The target is a GP-PDE (glycerophosphodiester phosphodiesterase) domain-containing protein from Alphaproteobacteria. Its binding site is built mostly from loops, with a few helix and strand residues, and mixes charged side chains with aromatic patches.

Target sequence: MQPELPVVMGHRGAPSIAPENTLLGFTACFQAGARWTETDVCLIGDGTPVIFHDSTLDRCTDQSGSVADIDCADLPRINANQAFPEQGFQSIPTLRQALVHFEALGMGINLELKRHDHVAPEALVEAVGNVFKISDFPAGQLMLSSFDFDALRLAREAFPTATLAVIAENLDADVLDVAAELKASAVNLWWETLSFDQVRQARAKGLLVNIWTANQPEKVASMIEWGVTSLMSDCPQLFQAENPVV

The binder is a nanobody (VHH), starting from: QVQLVESGGGSVQAGGSLRLSCAASGRTSSIVAMAWFRQAPGKERENVAVISASGGSTYYAESVKGRFTISRDNAKNTVYLQMNSLKPEDTAVYYCAALVPNDEEGRGDDFEHYWGQGTQVTVSS

Backbone model:
Amino acid sequence: MQPELPVVMGHRGAPSIAPENTLLGFTACFQAGARWTETDVCLIGDGTPVIFHDSTLDRCTDQSGSVADIDCADLPRINANQAFPEQGFQSIPTLRQALVHFEALGMGINLELKRHDHVAPEALVEAVGNVFKISDFPAGQLMLSSFDFDALRLAREAFPTATLAVIAENLDADVLDVAAELKASAVNLWWETLSFDQVRQARAKGLLVNIWTANQPEKVASMIEWGVTSLMSDCPQLFQAENPVV
Amino acid sequence: QVQLVESGGGSVQAGGSLRLSCAASGRTSSIVAMAWFRQAPGKERENVAVISASGGSTYYAESVKGRFTISRDNAKNTVYLQMNSLKPEDTAVYYCAALVPNDEEGRGDDFEHYWGQGTQVTVSS
């Protein structure tokens, strides 16, 4: 009997084929067959929540320097297509713009609350919450996740019924304690350190296990057999049903 | 630190076939996937096909599905694109790409694309 395939989430869209964390990248993720993406929300210098992973502009964009030094008015002139410059201009999306795009696609999101050093966790969660207060994005298609326990505690207060996940490199007592405190639905764990016993331990506590970042289906085949619920991949197109998991 | 060399491009009549090759050298053990992209005149570059490092998983853009086959020979670190039933719309410069993790710890949180120089494919009616 073959195990059920996990839900595949495009990590920052489909960065293997389109620029990460861009509207084009999220469209490419959908076109590749994924119906969920994992993405990053952080605050720029004026507190605007944007979809962006790094604390600096250098890797993903044609600009350099800290995200703490830009504001919303700068976004239209920053090109976030650096990995694929031949695919045309791609703005850093605001969270609001991204939610409109995800809703139009019918895409589910695992939204990572990414707190950079210039940002208090209260500021991050308040700004994100304010965008969701004016959004019609379906609650059943949203997971909030973070490495940052303070941001997660605040997220539970701001989103009392939301699906939450604790992100960690390793499953340990602190991760399990926070998950229990916040009534989290899942733990999102680094695949390379994950063991069968850790999956059992999380499941015994009522937690689903998701893995990141799985880019080679054959290397995570055992974890799929262990019953992980979802995986995040830079190559979501390689995890579709027509590709056998070995 | 990965070098890619494409070959096999050329001109062919509609309905014909071509086979492209992409030989990889350098830090090839770090490659997690190889891909073919193409760029037609006046168009943006688009993904055509992707293959996992093992060769066990493949992906094709809808426009080429059933006509193109991506494969690899791991002993030669070479990826192929077999292109059958070619149409004038397939005319483009074809680029090989390799996806390599940029993170020294190998977590896969960041990566780079390495590109070949491209090979021209022209399909005449």

Numbering is sequential along each chain, not by an antibody scheme. All structures and changes in binding described here are computed, and none is measured.

At the start, the nanobody's CDR2 lies against target E218, Q237 and L238, its CDR3 reaches target R12, S16, R59 and E169, and its framework meets the target loop around F84. Each mutant is compared with the baseline, the best design so far.

The first mutant is A53G/D110R/H113V. Binder A53 grazes target Q216, D110 forms a salt bridge with target R59 but lies near the acidic E20, and H113 hydrogen-bonds to the target backbone at P15 and S16 while touching F84. The set is predicted to improve binding and becomes the baseline. R110 pairs with target D54, though close to the like-charged R59, and V113 keeps only the F84 contact. Next to the new glycine, binder S54 gains a backbone hydrogen bond to target Q216. Relief of the repulsion with E20 may help, but no mutation can be credited alone.

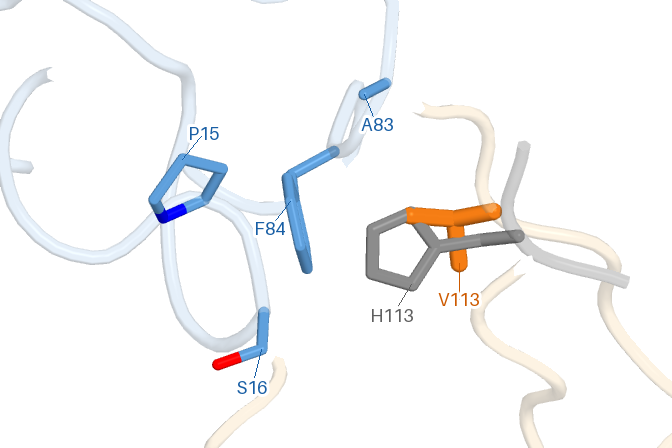
H113V beside target P15, S16, A83 and F84, with the old side chain gray, the new one orange and target residues blue. Throughout, dashed lines are the polar contacts of just the one model drawn; the text follows the consensus of the predictions, so the two can differ.

G55S/S57D/Y59L alters CDR2, where G55 skims target E218, S57 hydrogen-bonds to E218 and touches P217, and Y59 rests on target Q237. Predicted binding is severely impaired, and the baseline stays. The mutant cannot be placed reliably on the target, so its contacts are unknown. One plausible cause is that D57 puts a negative charge beside E218.

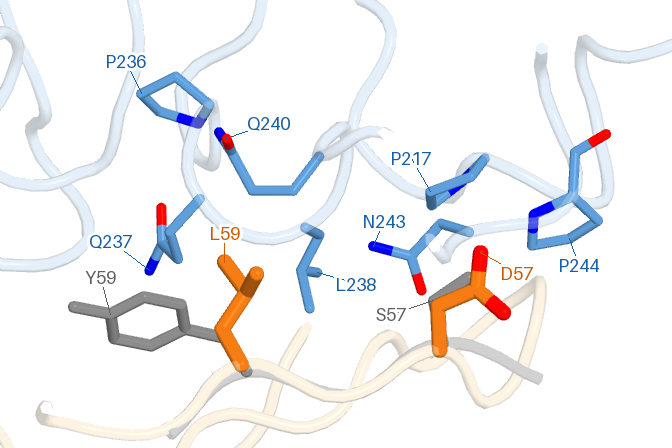
Y59L and S57D laid onto the baseline's pose, near target P217, Q237, L238 and N243.

In A33V/Y59W/V113I, three side chains grow: A33, which just reaches target C235, Y59 on target Q237, and V113 on target F84. The mutant is predicted to impair binding greatly and is dropped. All three keep their partners, V33 more closely, and binder R45 regains a salt bridge with target E86. The contacts do not explain the loss.

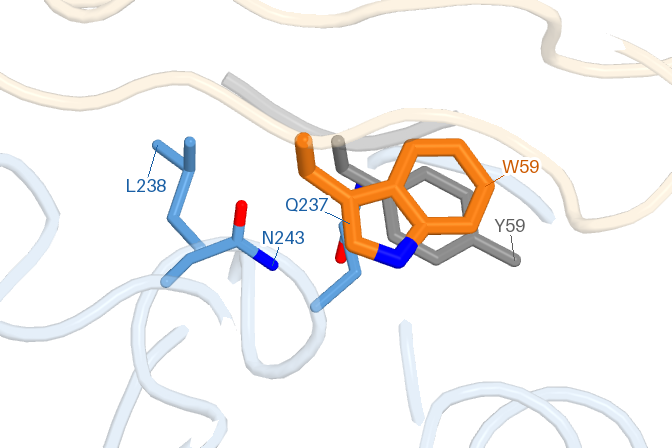
Y59W with target Q237, L238 and N243.

P101I replaces a CDR3 proline that has no consistent contact with the target. Predicted binding improves, so the mutation is carried forward. I101 only brushes target N215 and D234, and binder Q39 loses a hydrogen bond to target E86. With so little new contact, the benefit may come from freeing the loop's backbone from the proline ring.

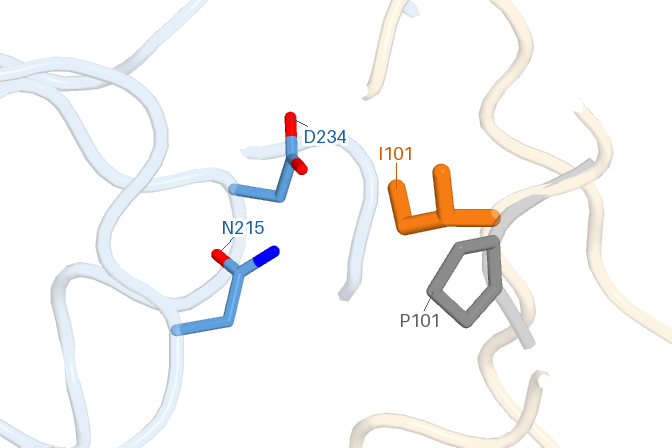
P101I near target N215 and D234.

L99F/R110N/E112Y also lies in CDR3. L99 sits against target S16, while R110 presses on target R59 and E112 touches it lightly. Together the mutations are predicted to improve binding, and they join the baseline. F99 stays on S16, N110 and Y112 both lie against R59, and binder R107 gains contact with target W212. Removing a positive charge beside R59 and offering it a ring to lean on could both help, though their shares are unknown.

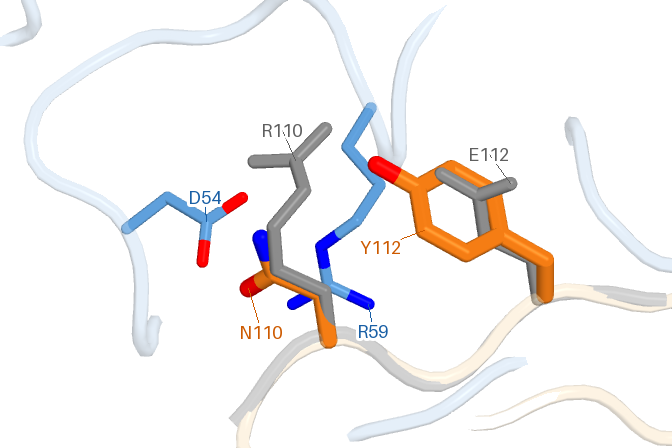
R110N and E112Y with target D54 and R59.

G53Y puts a large ring where the binder's glycine grazes target Q216. Predicted binding is about the same, and G53 stays. The tyrosine makes equally faint contact, which suggests that its bulk lies outside the interface.

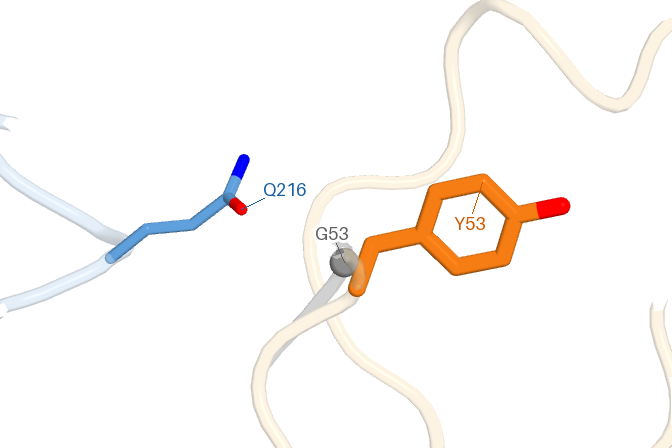
G53Y beside target Q216.

Y59F removes the hydroxyl from the binder tyrosine that rests on target Q237. No appreciable change in binding is predicted, so the baseline holds. F59 still meets Q237, although binder R107 loses touch with target W212. The hydroxyl appears dispensable.

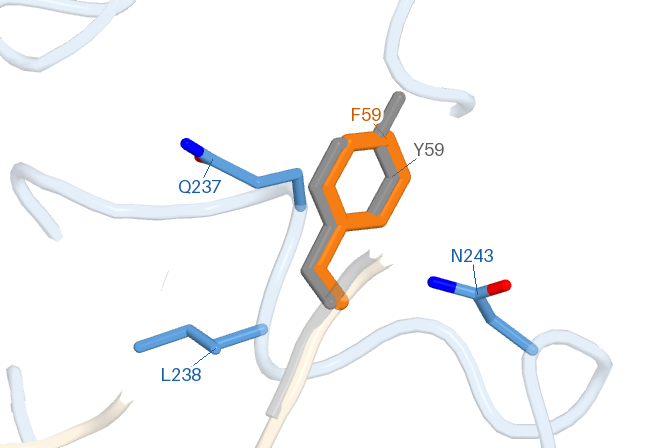
Y59F with target Q237, L238 and N243.

Next is F99L/R107Y/N110E. Binder F99 contacts target S16, N110 contacts target R59, and R107 lies against target F147 and W212 while forming a salt bridge with E169. The mutant leaves predicted binding essentially unchanged and is not adopted. L99 and E110 keep the same partners, and Y107 fits against target E169, W190 and W212. Aromatic packing may make up for the lost salt bridge, or an acid beside R59 may offset it.

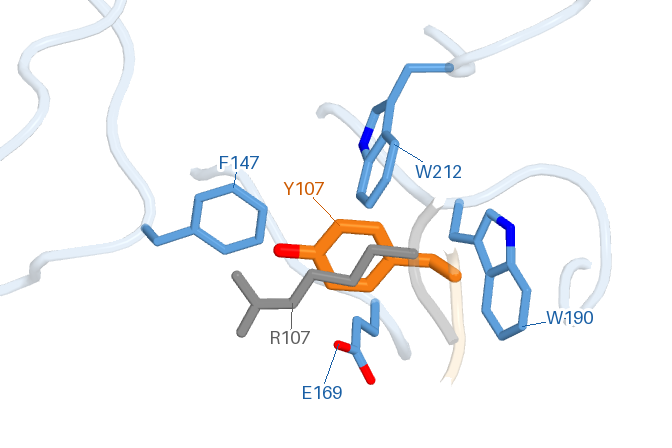
R107Y among target F147, E169, W190 and W212.

S57I/D109N/Y112D spans two loops. Binder S57 hydrogen-bonds to target E218, D109 touches target H53 and makes a backbone hydrogen bond to R12, and Y112 leans on target R59. A large impairment of binding is predicted, and the set is discarded. I57 meets target P217, L238 and N243 but gives up the bond to E218. N109 keeps R12 but loses H53, and D112 hardly reaches R59. Binder S52 and S54 also let go of target Q216, so a disrupted polar network in CDR2 is one likely contributor.

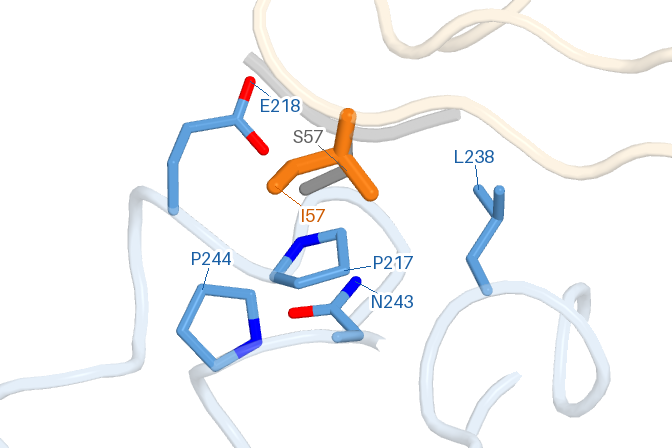
S57I with target P217, E218, L238 and N243.

V32R/F99Y/Y112F changes residues that touch target N215, S16 and R59, respectively. It is predicted to impair binding and is not kept. Y99 adds a hydrogen bond to the S16 backbone and F112 stays on R59, but R32 leaves N215 and only skims target Q216. Binder S54 and G56 lose backbone hydrogen bonds to target Q216 and E218, perhaps because the long arginine unsettles neighbouring CDR2.

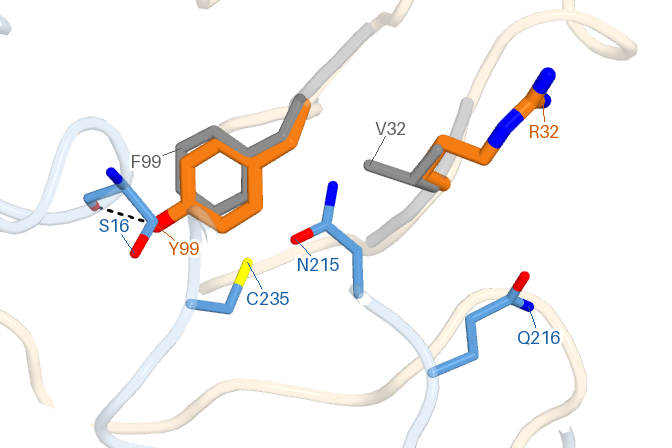
F99Y and V32R with target S16, N215, Q216 and C235.

Y112Q exchanges the binder ring lying on target R59 for an amide. Binding is predicted to stay about level, and Y112 remains. Q112 makes only marginal contact with R59, and binder R107 slips off target F147 and W212. The ring therefore seems unnecessary here, which cautions against crediting it for the earlier gain.

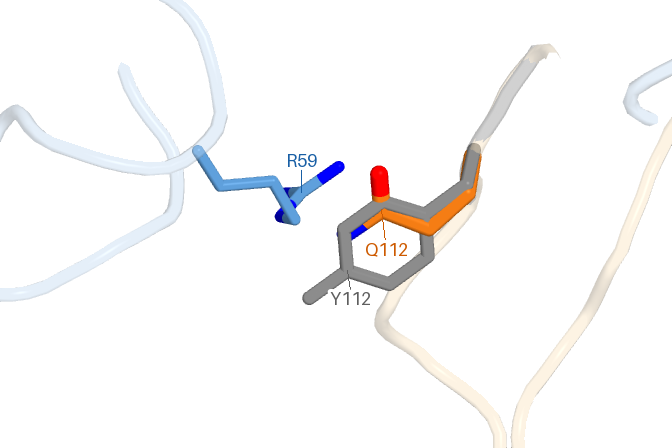
Y112Q beside target R59.

G53A restores the binder's original alanine where glycine lightly touches target Q216. The predicted effect on binding is negligible, leaving the baseline as it is. A53 makes the same faint contact, suggesting that the first mutant owed its gain mainly to position 110, position 113 or both.

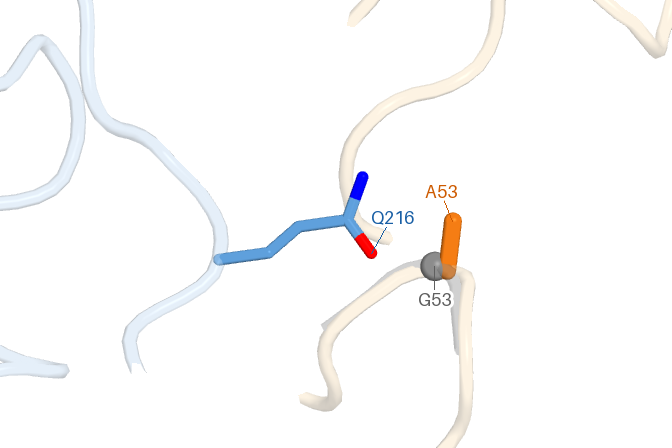
G53A beside target Q216.

In V50S/S52W/G106M, binder V50 starts against target Q237 and L238, S52 touches target Q216 and hydrogen-bonds to E218, and G106 grazes target W190. The combination is predicted to impair binding sharply and is set aside. S50 scarcely reaches L238, W52 lies against target S16, N215, C235 and L238, and M106 meets target E169. Binder positions 52 and 54 both lose their hydrogen bonds to E218. The bulky tryptophan may pry CDR2 from its polar partners.

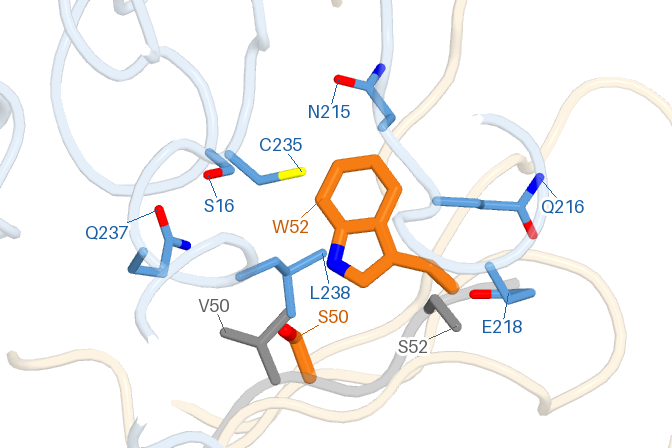
S52W and V50S with target S16, N215, Q216, E218, C235, Q237 and L238.

V50P/F99L/F111A affects V50 on target Q237 and L238, F99 on target S16, and F111, which nestles against target P15, S16 and D234. Predicted binding is heavily impaired, so the baseline stands. P50 and L99 keep their partners, while A111 retains only a backbone hydrogen bond to target R59. Since F99L was tolerated in an earlier combination, the space left by the F111 ring is a likelier cause, though proline could also distort the strand at position 50.

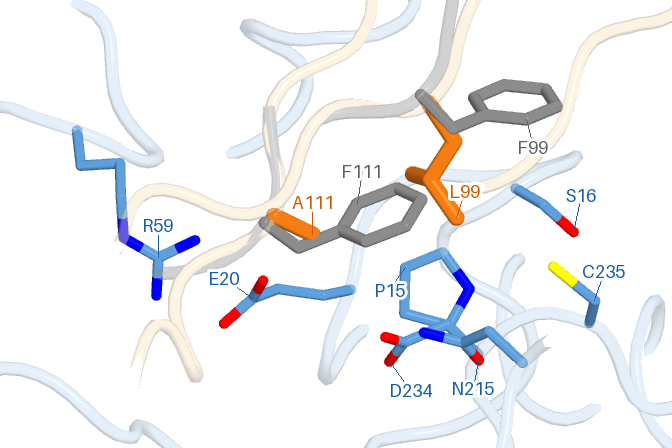
F111A and F99L with target P15, S16, R59 and D234.

Y59S trades the binder ring on target Q237 for a small polar side chain. Predicted binding hardly moves, and the tyrosine is retained. S59 still touches Q237 and adds a hydrogen bond to its backbone, which may compensate for the smaller surface.

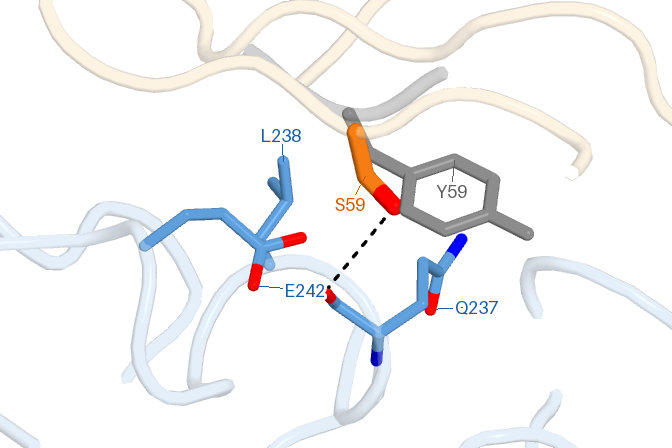
Y59S with target Q237, L238 and E242.

R107F/D109Q/V113W replaces the arginine paired with target E169, the aspartate at target R12 and H53, and the valine on target A83 and F84. The mutant is predicted to impair binding greatly and is rejected. F107 meets target E169, W190 and W212 without a salt bridge. Q109 adds a hydrogen bond to R12 but loses H53, and W113 reaches target P15 and S16 as binder F111 loses S16. Tyrosine made similar contacts at 107 in a neutral mutant, so the lost charge at 109 or crowding at 113 may matter more.

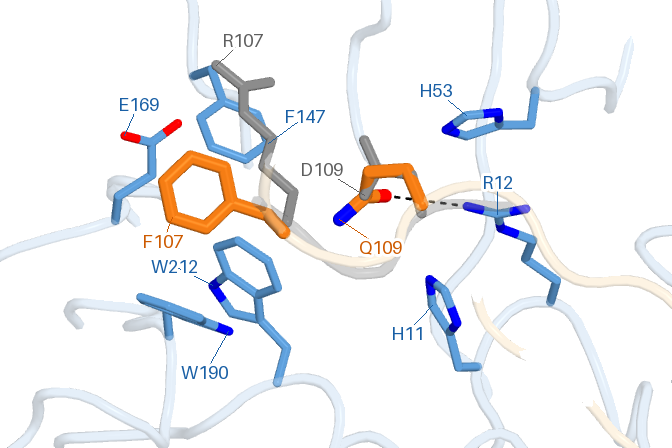
R107F and D109Q with target R12, H53, F147, E169, W190 and W212.

Y59R/F99L/R107N changes the binder's contacts with target Q237, with S16, and with the cluster of F147, E169 and W212. Predicted binding is strongly impaired, and the mutations are not kept. Binder R59 extends from Q237 to target Q240, A241 and E242, L99 stays on S16, and N107 retains only W212. Asparagine offers neither arginine's charge nor a ring's broad surface, a plausible cause, although Y59R is never tested alone.

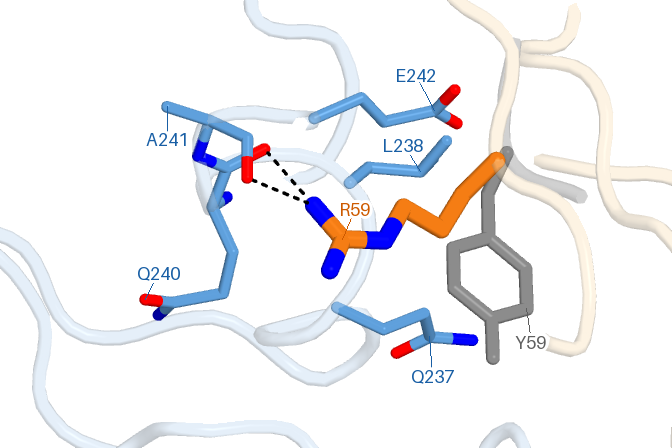
Y59R with target Q237, Q240, A241 and E242.

The best design overall carries A53G/L99F/P101I/D110N/E112Y/H113V. It is predicted to bind far better than the start, with a confidently modelled interface.

Final sequence: QVQLVESGGGSVQAGGSLRLSCAASGRTSSIVAMAWFRQAPGKERENVAVISGSGGSTYYAESVKGRFTISRDNAKNTVYLQMNSLKPEDTAVYYCAAFVINDEEGRGDNFYVYWGQGTQVTVSS

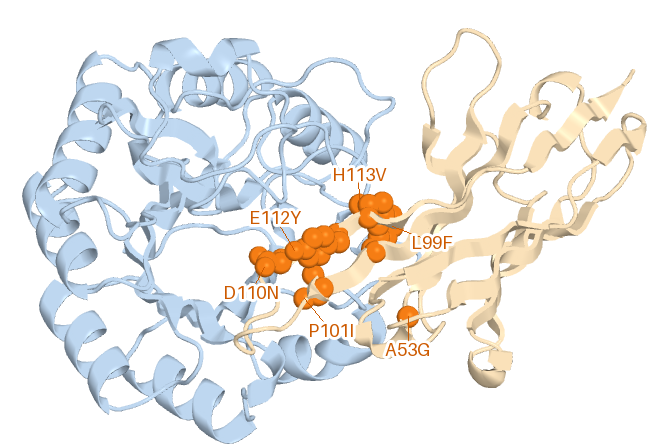
The final complex, with the target pale blue, the binder pale orange and side chains that differ from the start as orange spheres.

For this target, the predictions favor a small, polar CDR2 tip, with binder S52, S54, G56 and S57 hydrogen-bonding to target E218, flanked by compact V32 and V50. In CDR3 they favor phenylalanine at 111 against target P15, S16 and D234, aspartate at 109 beside target R12 and H53, and a large residue at 107, arginine or possibly tyrosine, spanning target E169 and W212. Valine at 113 joins framework F37 and W115 on target F84. Position 110 appears to suit a neutral or acidic side chain next to target R59. These preferences are inferred from combined mutations, and only the gain from isoleucine over proline at 101 is isolated.

Binder positions 53 and 112 tolerate the single changes tried, and 59 accepts phenylalanine or serine. The predictions disfavor combinations that put bulk or charge in place of the CDR2 serines, place arginine at 32, shrink 107 or 111, or enlarge 113, even when new contacts form.